# Redesigning a nanobody against a DUF2894 protein

The target was the DUF2894 domain-containing protein from Lysobacter pythonis.

Target sequence: MAVDPPGPTSQLLAALRGEMVRKVERTGNPRKAGKARTVALGHDRQALRNELTEIARQADLADEGSQRMARRRMVRAMLLWEFGPELREHAEWRPMLEAITQALEGSPLHLAAFSLLIDKLRKQD

Starting nanobody, numbered sequentially along the chain: QVQLVESGGGVVQAGGSLRLSCAASGSTSSILEMAWYRQAPGNVRRLVAAISYSGYYTNYEDSVRGRFTISRDNAENTVSLQMNSLKPEDTAIYYCNVKYFDSSSRTLRESWGQGTQVTVSS

Backbone model:
């Protein structure tokens, strides 16, 4: 088990992808197979982790407004990582970011995953 | 809210080429990614190639890398798959796929085409 277990980041990314792939199913993990393209860029995963860590370290855990901003920034980073930085120029960018953030926050499971992610990233060396 | 129409499939000899095309219509300004998948008889549908709407990312299944090229035309909301050096193992139904943001439901969604048959004879 030297490999990374599924953590909060993977859980949140899967939730984002699950909203997009409702009917496609089967055989092992079709989403993982469909994402082979992203893993081929290996080093991009570290860039996402670095950005999420920076966001987590800037969050004030005693301030709900700060935590809400951290979650939005994390969703932003995940979307840009998944679909590319030019997504910011998409006409629906801001409504999309708000809608996806709100959907994830509206789920107790995913809201807890954000809290766990922030905790985990703040404790890293 | 995004509809897809594929074209370009057919029968070709091993070593030949085909170009598949997929045109998107409807709420196309919300498209984030377009892709081609394929499904051989008795097998699961697998990703062949994907391209982000902006063109920033492309990705290919290992078995087609270097032989297939995905490209897009955002002005016409089409994605194409140029398939060269075709092998019998490439025989499958090829499906166009799009991922998009549906602003009315405020969710990310995907749509599939009906598929186009590619048959590579030896």
């Amino acid at each position: 088990m030297a490999v990374d277990p599924p953590g909060p980041t993977s859980q949140l990314l899967a939730a984002l992808r699950g909203e997009m792939v409702r009917k496609v199913e089967r055989t092992g993990n079709p989403r993982k197979a469909g994402k082979a393209r992203t893993v081929a860029l290996g080093h991009d995963r570290q860039a996402l982790r670095n950005e999420l860590t920076e966001i987590a370290r800037q969050a004030d855990l005693a301030d709900e407004g700060s935590q809400r901003m951290a979650r939005r920034r994390m969703v932003r980073a995940m979307l840009l990582w998944e679909f590319g930085p030019e997504l910011r120029e998409h006409a629906e960018w801001r409504p999309m970011l708000e809608a996806i953030t709100q959907a994830l926050e509206g789920s107790p499971l995913h809201l807890a995953a954000f809290s766990l992610l922030i905790d985990k990233l703040r404790k890293q060396d | 809210q995004v509809q897809l129409v594929e074209s370009g499939g057919g029968v070709v000899q091993a070593g030949g080429s085909l170009r598949l095309s997929c045109a998107a219509s409807g709420s196309t300004s919300s498209i984030l990614e377009m892709a081609w998948y394929r499904q051989a008889p008795g097998n699961v549908r697998r990703l062949v190639a994907a391209i982000s709407y902006s063109g920033y990312y492309t990705n290919y299944e290992d078995s087609v890398r270097g032989r297939f090229t995905i490209s897009r035309d955002n002005a016409e909301n089409t994605v194409s798959l140029q398939m060269n050096s075709l092998k019998p193992e490439d025989t499958a139904i090829y499906y166009c796929n799009v991922k998009y943001f549906d602003s009315s439901s405020r969710t990310l969604r995907e749509s599939w085409g009906q598929g186009t048959q590619v048959t590579v004879s030896s």

All structures and effects on binding described here were computed, and none was tested by experiment.

## Trial 1: S54R

The S54R variant was predicted to be a better binder than the starting design. In the binder's CDR2 loop, Ser54 had hydrogen-bonded to the target's Glu86. Arginine gave up that bond but still lay against Glu86 and formed a salt bridge with Glu89, suggesting that a long, positive side chain suited this acidic patch. The pose also shifted, bringing the binder's Tyr53 against target Glu86 and Leu87. This variant became the incumbent, the design on which further substitutions were made.

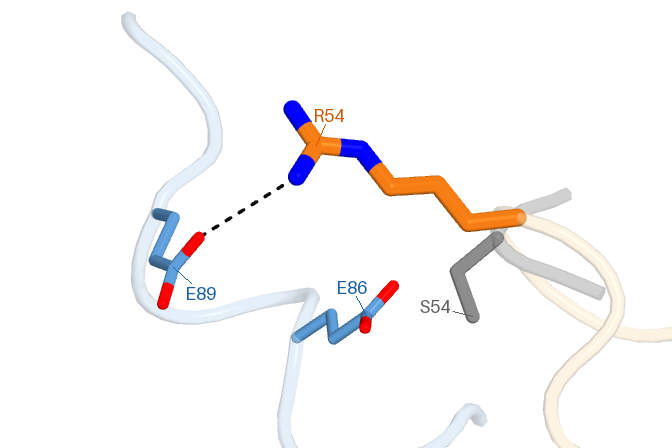
S54R beside target Glu86 and Glu89, with the old side chain in gray, the new one in orange and target residues in blue. These views use one predicted model apiece and draw its polar contacts as dashes; only those that persist from model to model count as bonds in the text.

## Trial 2: Y53R and G55D

As a result of Y53R and G55D, predicted affinity fell sharply. In CDR2, Tyr53 had rested against target Glu86, Leu87 and His90, while Gly55 had no consistent contact. The variant could not be placed reliably on the target. Losing the ring or adding a negative charge near the acidic patch could each have been responsible.

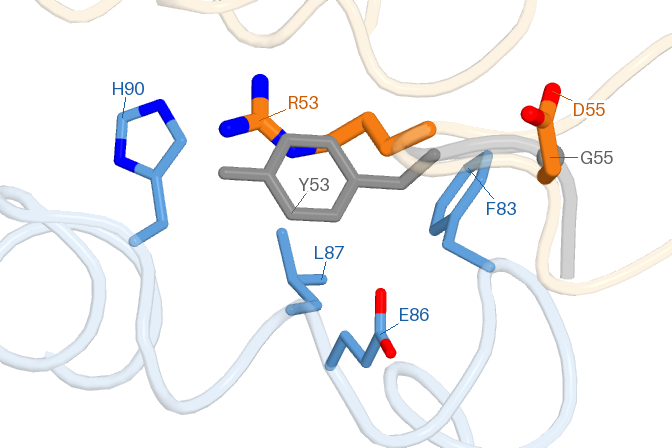
Y53R and G55D overlaid on the earlier pose, with target Phe83, Glu86, Leu87 and His90.

## Trial 3: D102S

After D102S, modeled affinity was about the same as the incumbent's. Neither aspartate nor serine at this CDR3 position kept up a contact with the target, which probably explained why the charge mattered little. The pose shifted and the binder's Lys99 stopped packing against target Arg17. The incumbent stayed.

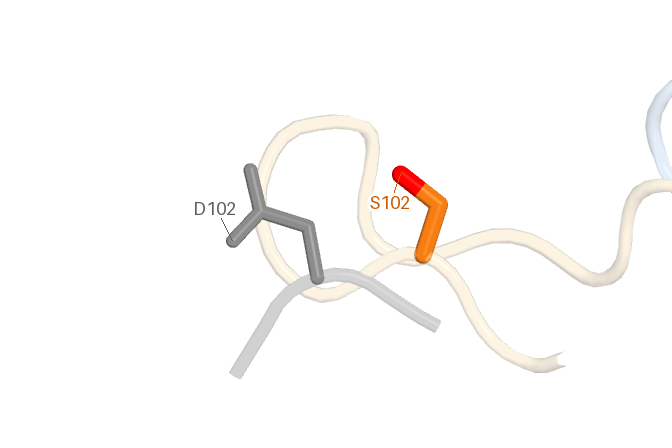
D102S, with no target residue near enough to be drawn.

## Trial 4: F101V

Binding after F101V was predicted to be greatly reduced. Phe101, in CDR3, had nestled against Met96, Ala99 and Ile100, a hydrophobic patch on a target helix. With valine, no dependable pose emerged. Valine is also hydrophobic, so the likely problem was that its short, branched side chain could not cover the same surface.

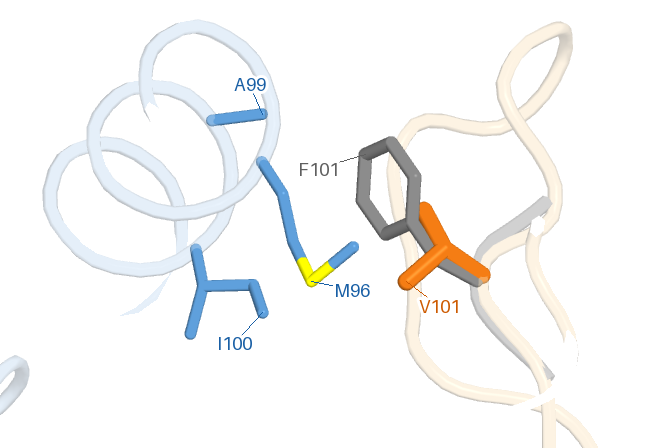
F101V overlaid on the earlier pose, with target Met96, Ala99 and Ile100.

## Trial 5: S52G and F101L

When S52G and F101L were introduced, the computed verdict was severely impaired binding. The binder's Ser52 had touched target Phe83, and its Phe101 had covered the patch around Met96. Leucine lacks a flat ring, and glycine may have loosened CDR2, but the variant's placement was uncertain and the two effects could not be separated.

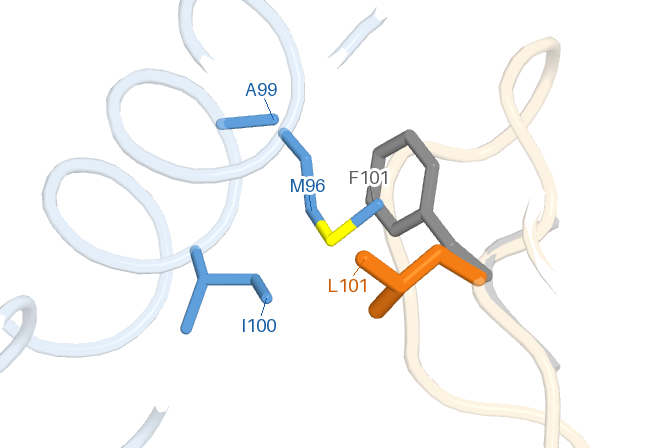
F101L superimposed on the earlier pose beside target Met96, Ala99 and Ile100.

## Trial 6: Y53R and F101D

The variant with Y53R and F101D was predicted to be a far worse binder than the incumbent. Two aromatic binder residues, one against target Leu87 and His90 and the other on the hydrophobic helix patch, became charged, and no convincing complex resulted. Burying a charge against nonpolar surface is costly, so either substitution could have done harm.

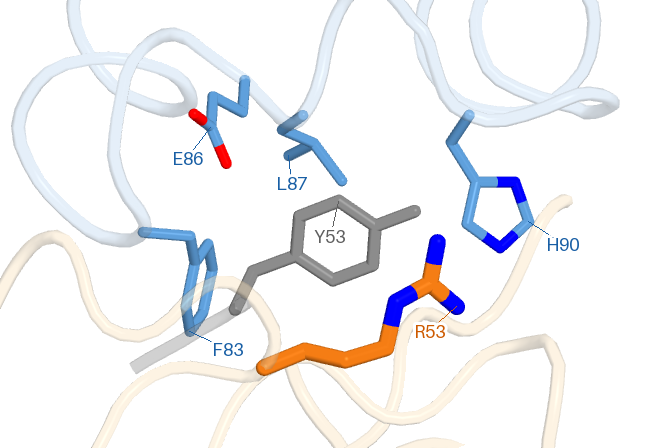
Y53R superimposed on the earlier pose beside target Phe83, Glu86, Leu87 and His90.

## Trial 7: A50G and R54G

With A50G and R54G, expected affinity decreased. Binder position 50 made no lasting contact as either alanine or glycine. At position 54, glycine lost the salt bridge to target Glu89 and only grazed Glu86 in a shifted pose. That fitted the benefit of arginine in trial 1, although A50G may also have contributed. The incumbent still carried only S54R.

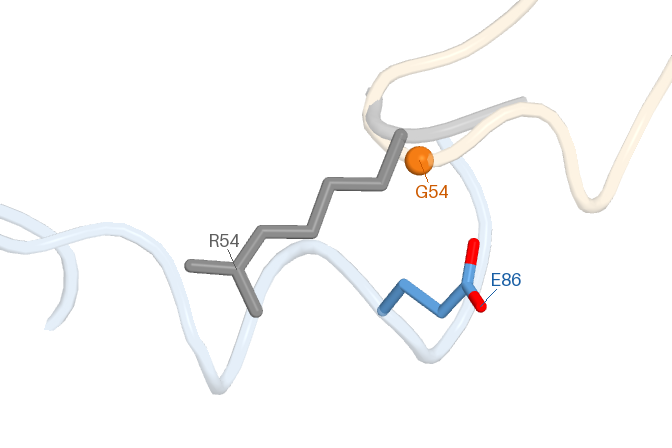
R54G next to target Glu86.

## Trial 8: Y53F and G55Y

After Y53F and G55Y, computed affinity was much lower. The first substitution removed only a hydroxyl from the binder's ring beside target Glu86, Leu87 and His90. The second put a bulky ring where CDR2 had no side chain at all. Crowding or a distorted loop at position 55 seemed plausible, but there was no trustworthy pose to confirm it.

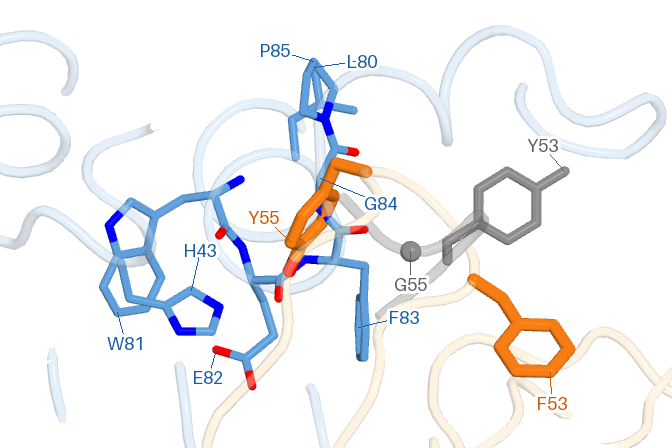
G55Y and Y53F overlaid on the earlier pose, with target His43 and the stretch from Leu80 to Pro85.

## Trial 9: L32I, Y53F, K99I and D102S

Binding after L32I, Y53F, K99I and D102S was predicted to improve. In CDR1, Ile32 kept leucine's contacts with target Phe83 and Met96 and added Leu87, which the binder's Phe53 gave up while staying on Glu86 and His90. In CDR3, Lys99 had formed a salt bridge with target Glu19 but sat near the like charge of Arg17; isoleucine settled against Phe83 instead. The binder's Ser102 made no regular contact.

As the pose shifted, binder Ser30, Ile31 and Ser52 gained hydrogen bonds to target Glu92, His90 and Glu86, respectively, while binder Tyr56 and Tyr57 lost some contacts. Better hydrophobic packing around Phe83 may have helped, though no single substitution could take the credit. All four entered the incumbent, and the presence of Y53F among them cast suspicion on G55Y in trial 8.

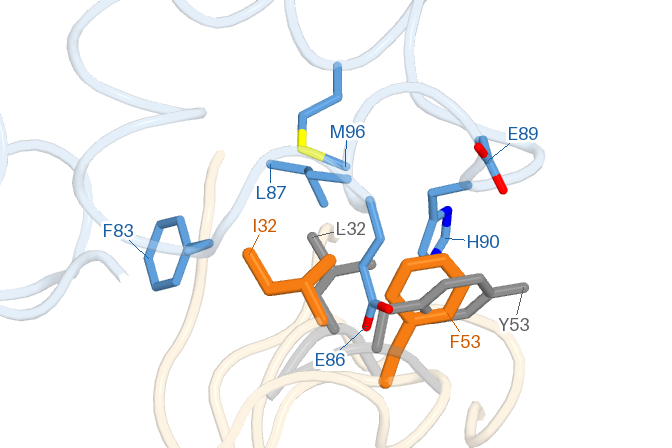
Y53F and L32I among target Phe83, Glu86, Leu87, Glu89, His90 and Met96.

## Trial 10: I32R and F53Q

Introducing I32R and F53Q badly impaired predicted binding. The binder's Ile32 and Phe53 had covered target Phe83, Leu87, His90 and their neighbors. The variant adopted a different pose, in which Gln53 had no stable partner and Arg32 hydrogen-bonded to target Ser115, leaned on Leu116 and paired with Asp119. A new salt bridge elsewhere was apparently a poor exchange for the original packing.

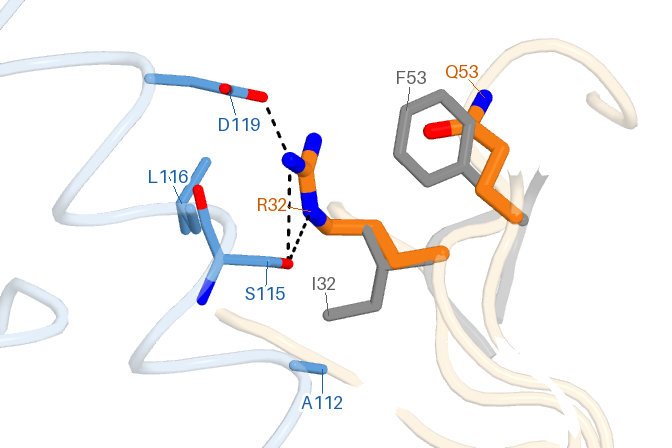
I32R and F53Q with target Ala112, Ser115, Leu116 and Asp119.

## Trial 11: F53L

The F53L variant was modeled as about as good a binder as the incumbent. Leucine preserved the packing against target Glu86 and His90 and made a backbone hydrogen bond to Glu86, while hydrogen bonds from CDR1 rearranged. This position therefore seemed to need hydrophobic bulk more than a ring. The incumbent kept Phe53.

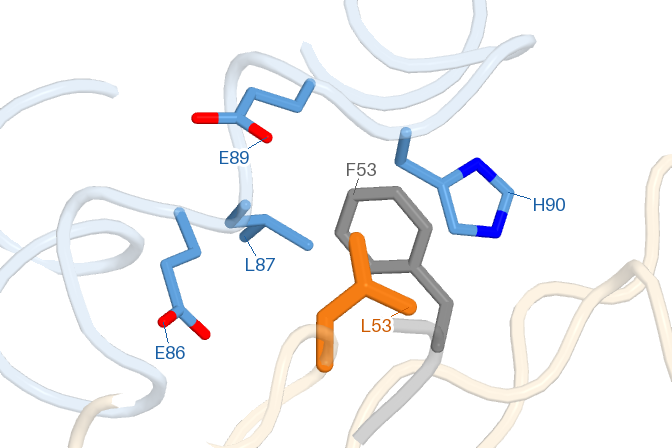
F53L beside target Glu86, Leu87, Glu89 and His90.

## Trial 12: Y56R and T107S

As a result of Y56R and T107S, predicted affinity increased. In CDR2, Arg56 kept tyrosine's contact with target Glu86 and added a salt bridge to Glu89, which the binder's Phe53 now touched too. In CDR3, Ser107 only brushed target Glu19, where threonine had made no firm contact. Another positive charge at the acidic patch was the likelier explanation, although it was not tested alone. Both substitutions were carried forward.

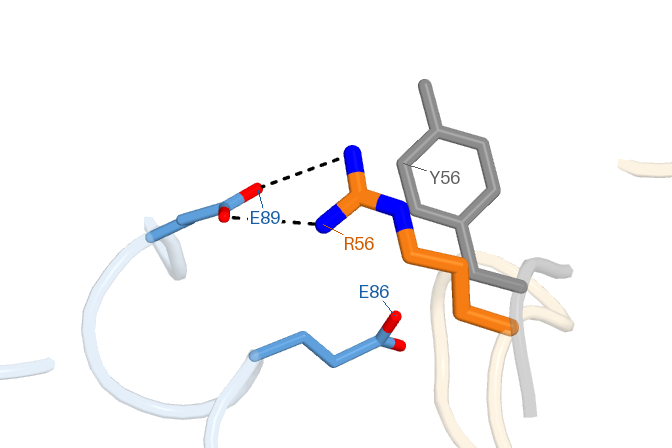
Y56R beside target Glu86 and Glu89.

## Trial 13: F101H

After F101H, modeled affinity was far lower. The binder's Phe101 had been lying across target Glu92, Pro95, Met96 and Ala99, and the histidine variant had no well-defined placement. Histidine is aromatic but smaller and more polar. Together with the valine result, this suggested that the site called for both size and hydrophobicity.

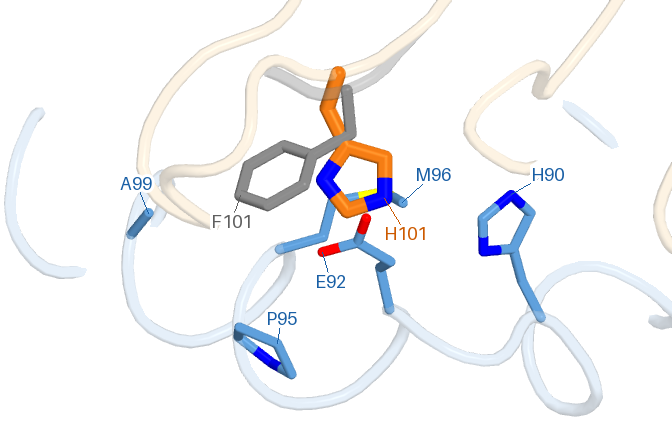
F101H overlaid on the earlier pose, with target His90, Glu92, Pro95, Met96 and Ala99.

## Trial 14: E110A

Binding after E110A was essentially unchanged in the prediction. Glu110, in CDR3, had rested against target Met20, and alanine let that contact go. It was apparently worth little in this design, and the substitution was not kept.

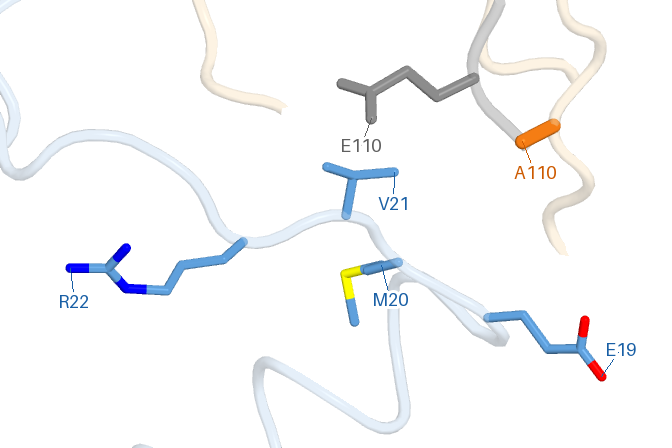
E110A near target Glu19, Met20, Val21 and Arg22.

## Trial 15: E33Y and G55H

When E33Y and G55H were introduced, the predicted verdict was a large loss of binding. The binder's Glu33 had sat against target Phe83, and its Gly55 had skimmed Glu86. Either new ring might have been too bulky, but the variant could not be positioned with confidence. As in trials 2 and 8, the replacement of Gly55 came with another substitution, leaving its own effect uncertain.

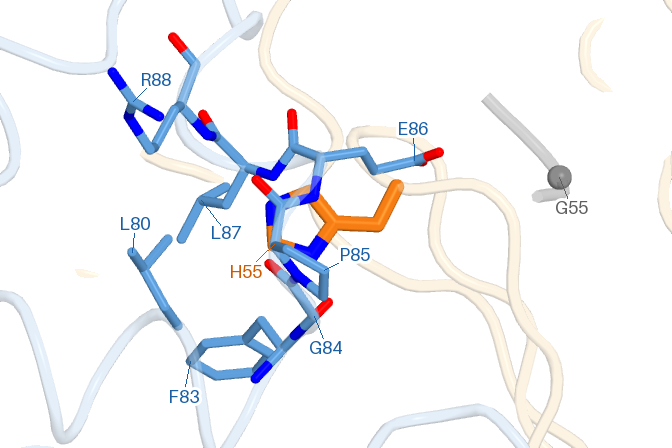
G55H overlaid on the earlier pose, with target Leu80 and the stretch from Phe83 to Arg88.

## Trial 16: S30Q and T58W

The variant with S30Q and T58W was expected to be a much worse binder than the incumbent. Ser30 in CDR1 had hydrogen-bonded to target Glu92, and Thr58 in CDR2 had bonded backbone to backbone with target Leu41. Larger side chains may have upset these close approaches, but without a reliable pose the contacts could not settle the cause.

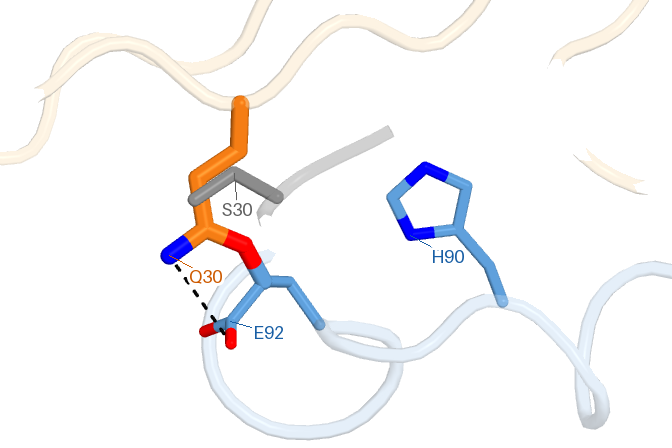
S30Q near target His90 and Glu92.

## Trial 17: E33A and R109N

With E33A and R109N, computed affinity rose. The binder's Ala33 touched target Phe83 as glutamate had, and its position 109 made only glancing contacts around target Met20 before and after. The pose shifted, bringing the binder's framework Tyr37 against target Arg37, and its Leu47 and Ala50 against target Val39. Removing a charge beside Phe83 may have allowed a closer fit, though neither substitution was tried alone. Both were kept.

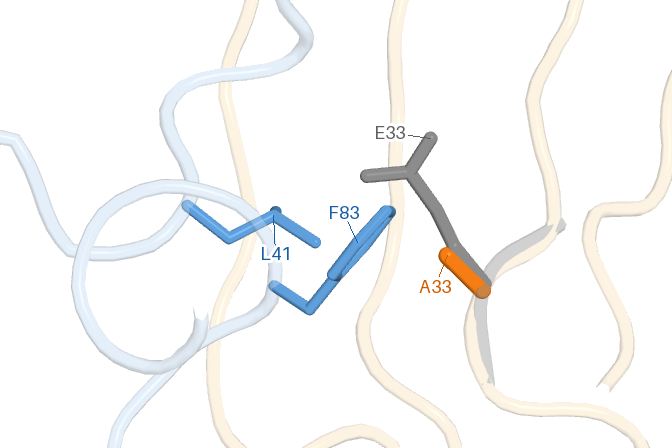
E33A beside target Leu41 and Phe83.

## The final design

The best design overall came from trial 17 and was predicted to bind far better than the start, with a confidently modeled interface. It carried L32I, E33A, Y53F, S54R, Y56R, K99I, D102S, T107S and R109N.

Final sequence: QVQLVESGGGVVQAGGSLRLSCAASGSTSSIIAMAWYRQAPGNVRRLVAAISFRGRYTNYEDSVRGRFTISRDNAENTVSLQMNSLKPEDTAIYYCNVIYFSSSSRSLNESWGQGTQVTVSS

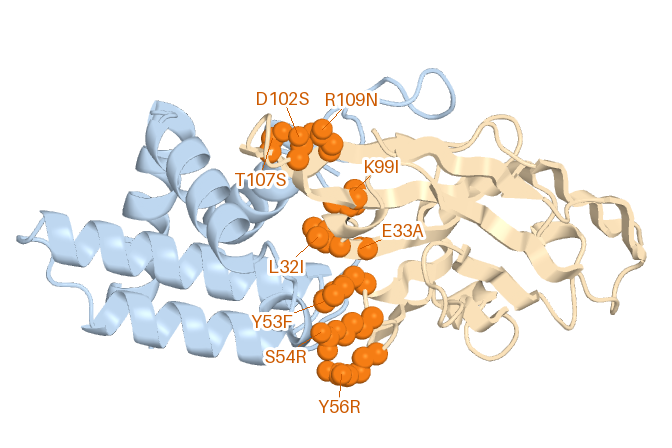
The final complex, with the target in pale blue, the binder in pale orange and side chains that differ from the start as orange spheres.

## What this target wants from a binder

The predictions favored nonpolar cover for the target surface around Phe83, Leu87, Met96 and Ala99. The binder supplied it with Ile32, Ala33, Ile99, Phe101 and Leu108. The evidence was clearest for Phe101, where neither valine nor histidine could stand in. Binder position 53, against target Glu86 and His90, was more forgiving and accepted tyrosine, phenylalanine or leucine.

They also favored positive charge facing target Glu86 and Glu89, provided by arginines at binder positions 54 and 56. Around these, the binder's small Ser30 and Ser52 and the backbones of CDR1 and CDR2 made hydrogen bonds to target Glu86, His90 and Glu92.

The models argued against a smaller or more polar residue at binder position 101. Less certainly, because the substitutions came in pairs, they disfavored charged or strongly polar side chains at 32 and 53, added bulk at 30, 33 and 58, and replacing Gly55. The single substitutions at 102 and 110 made little predicted difference.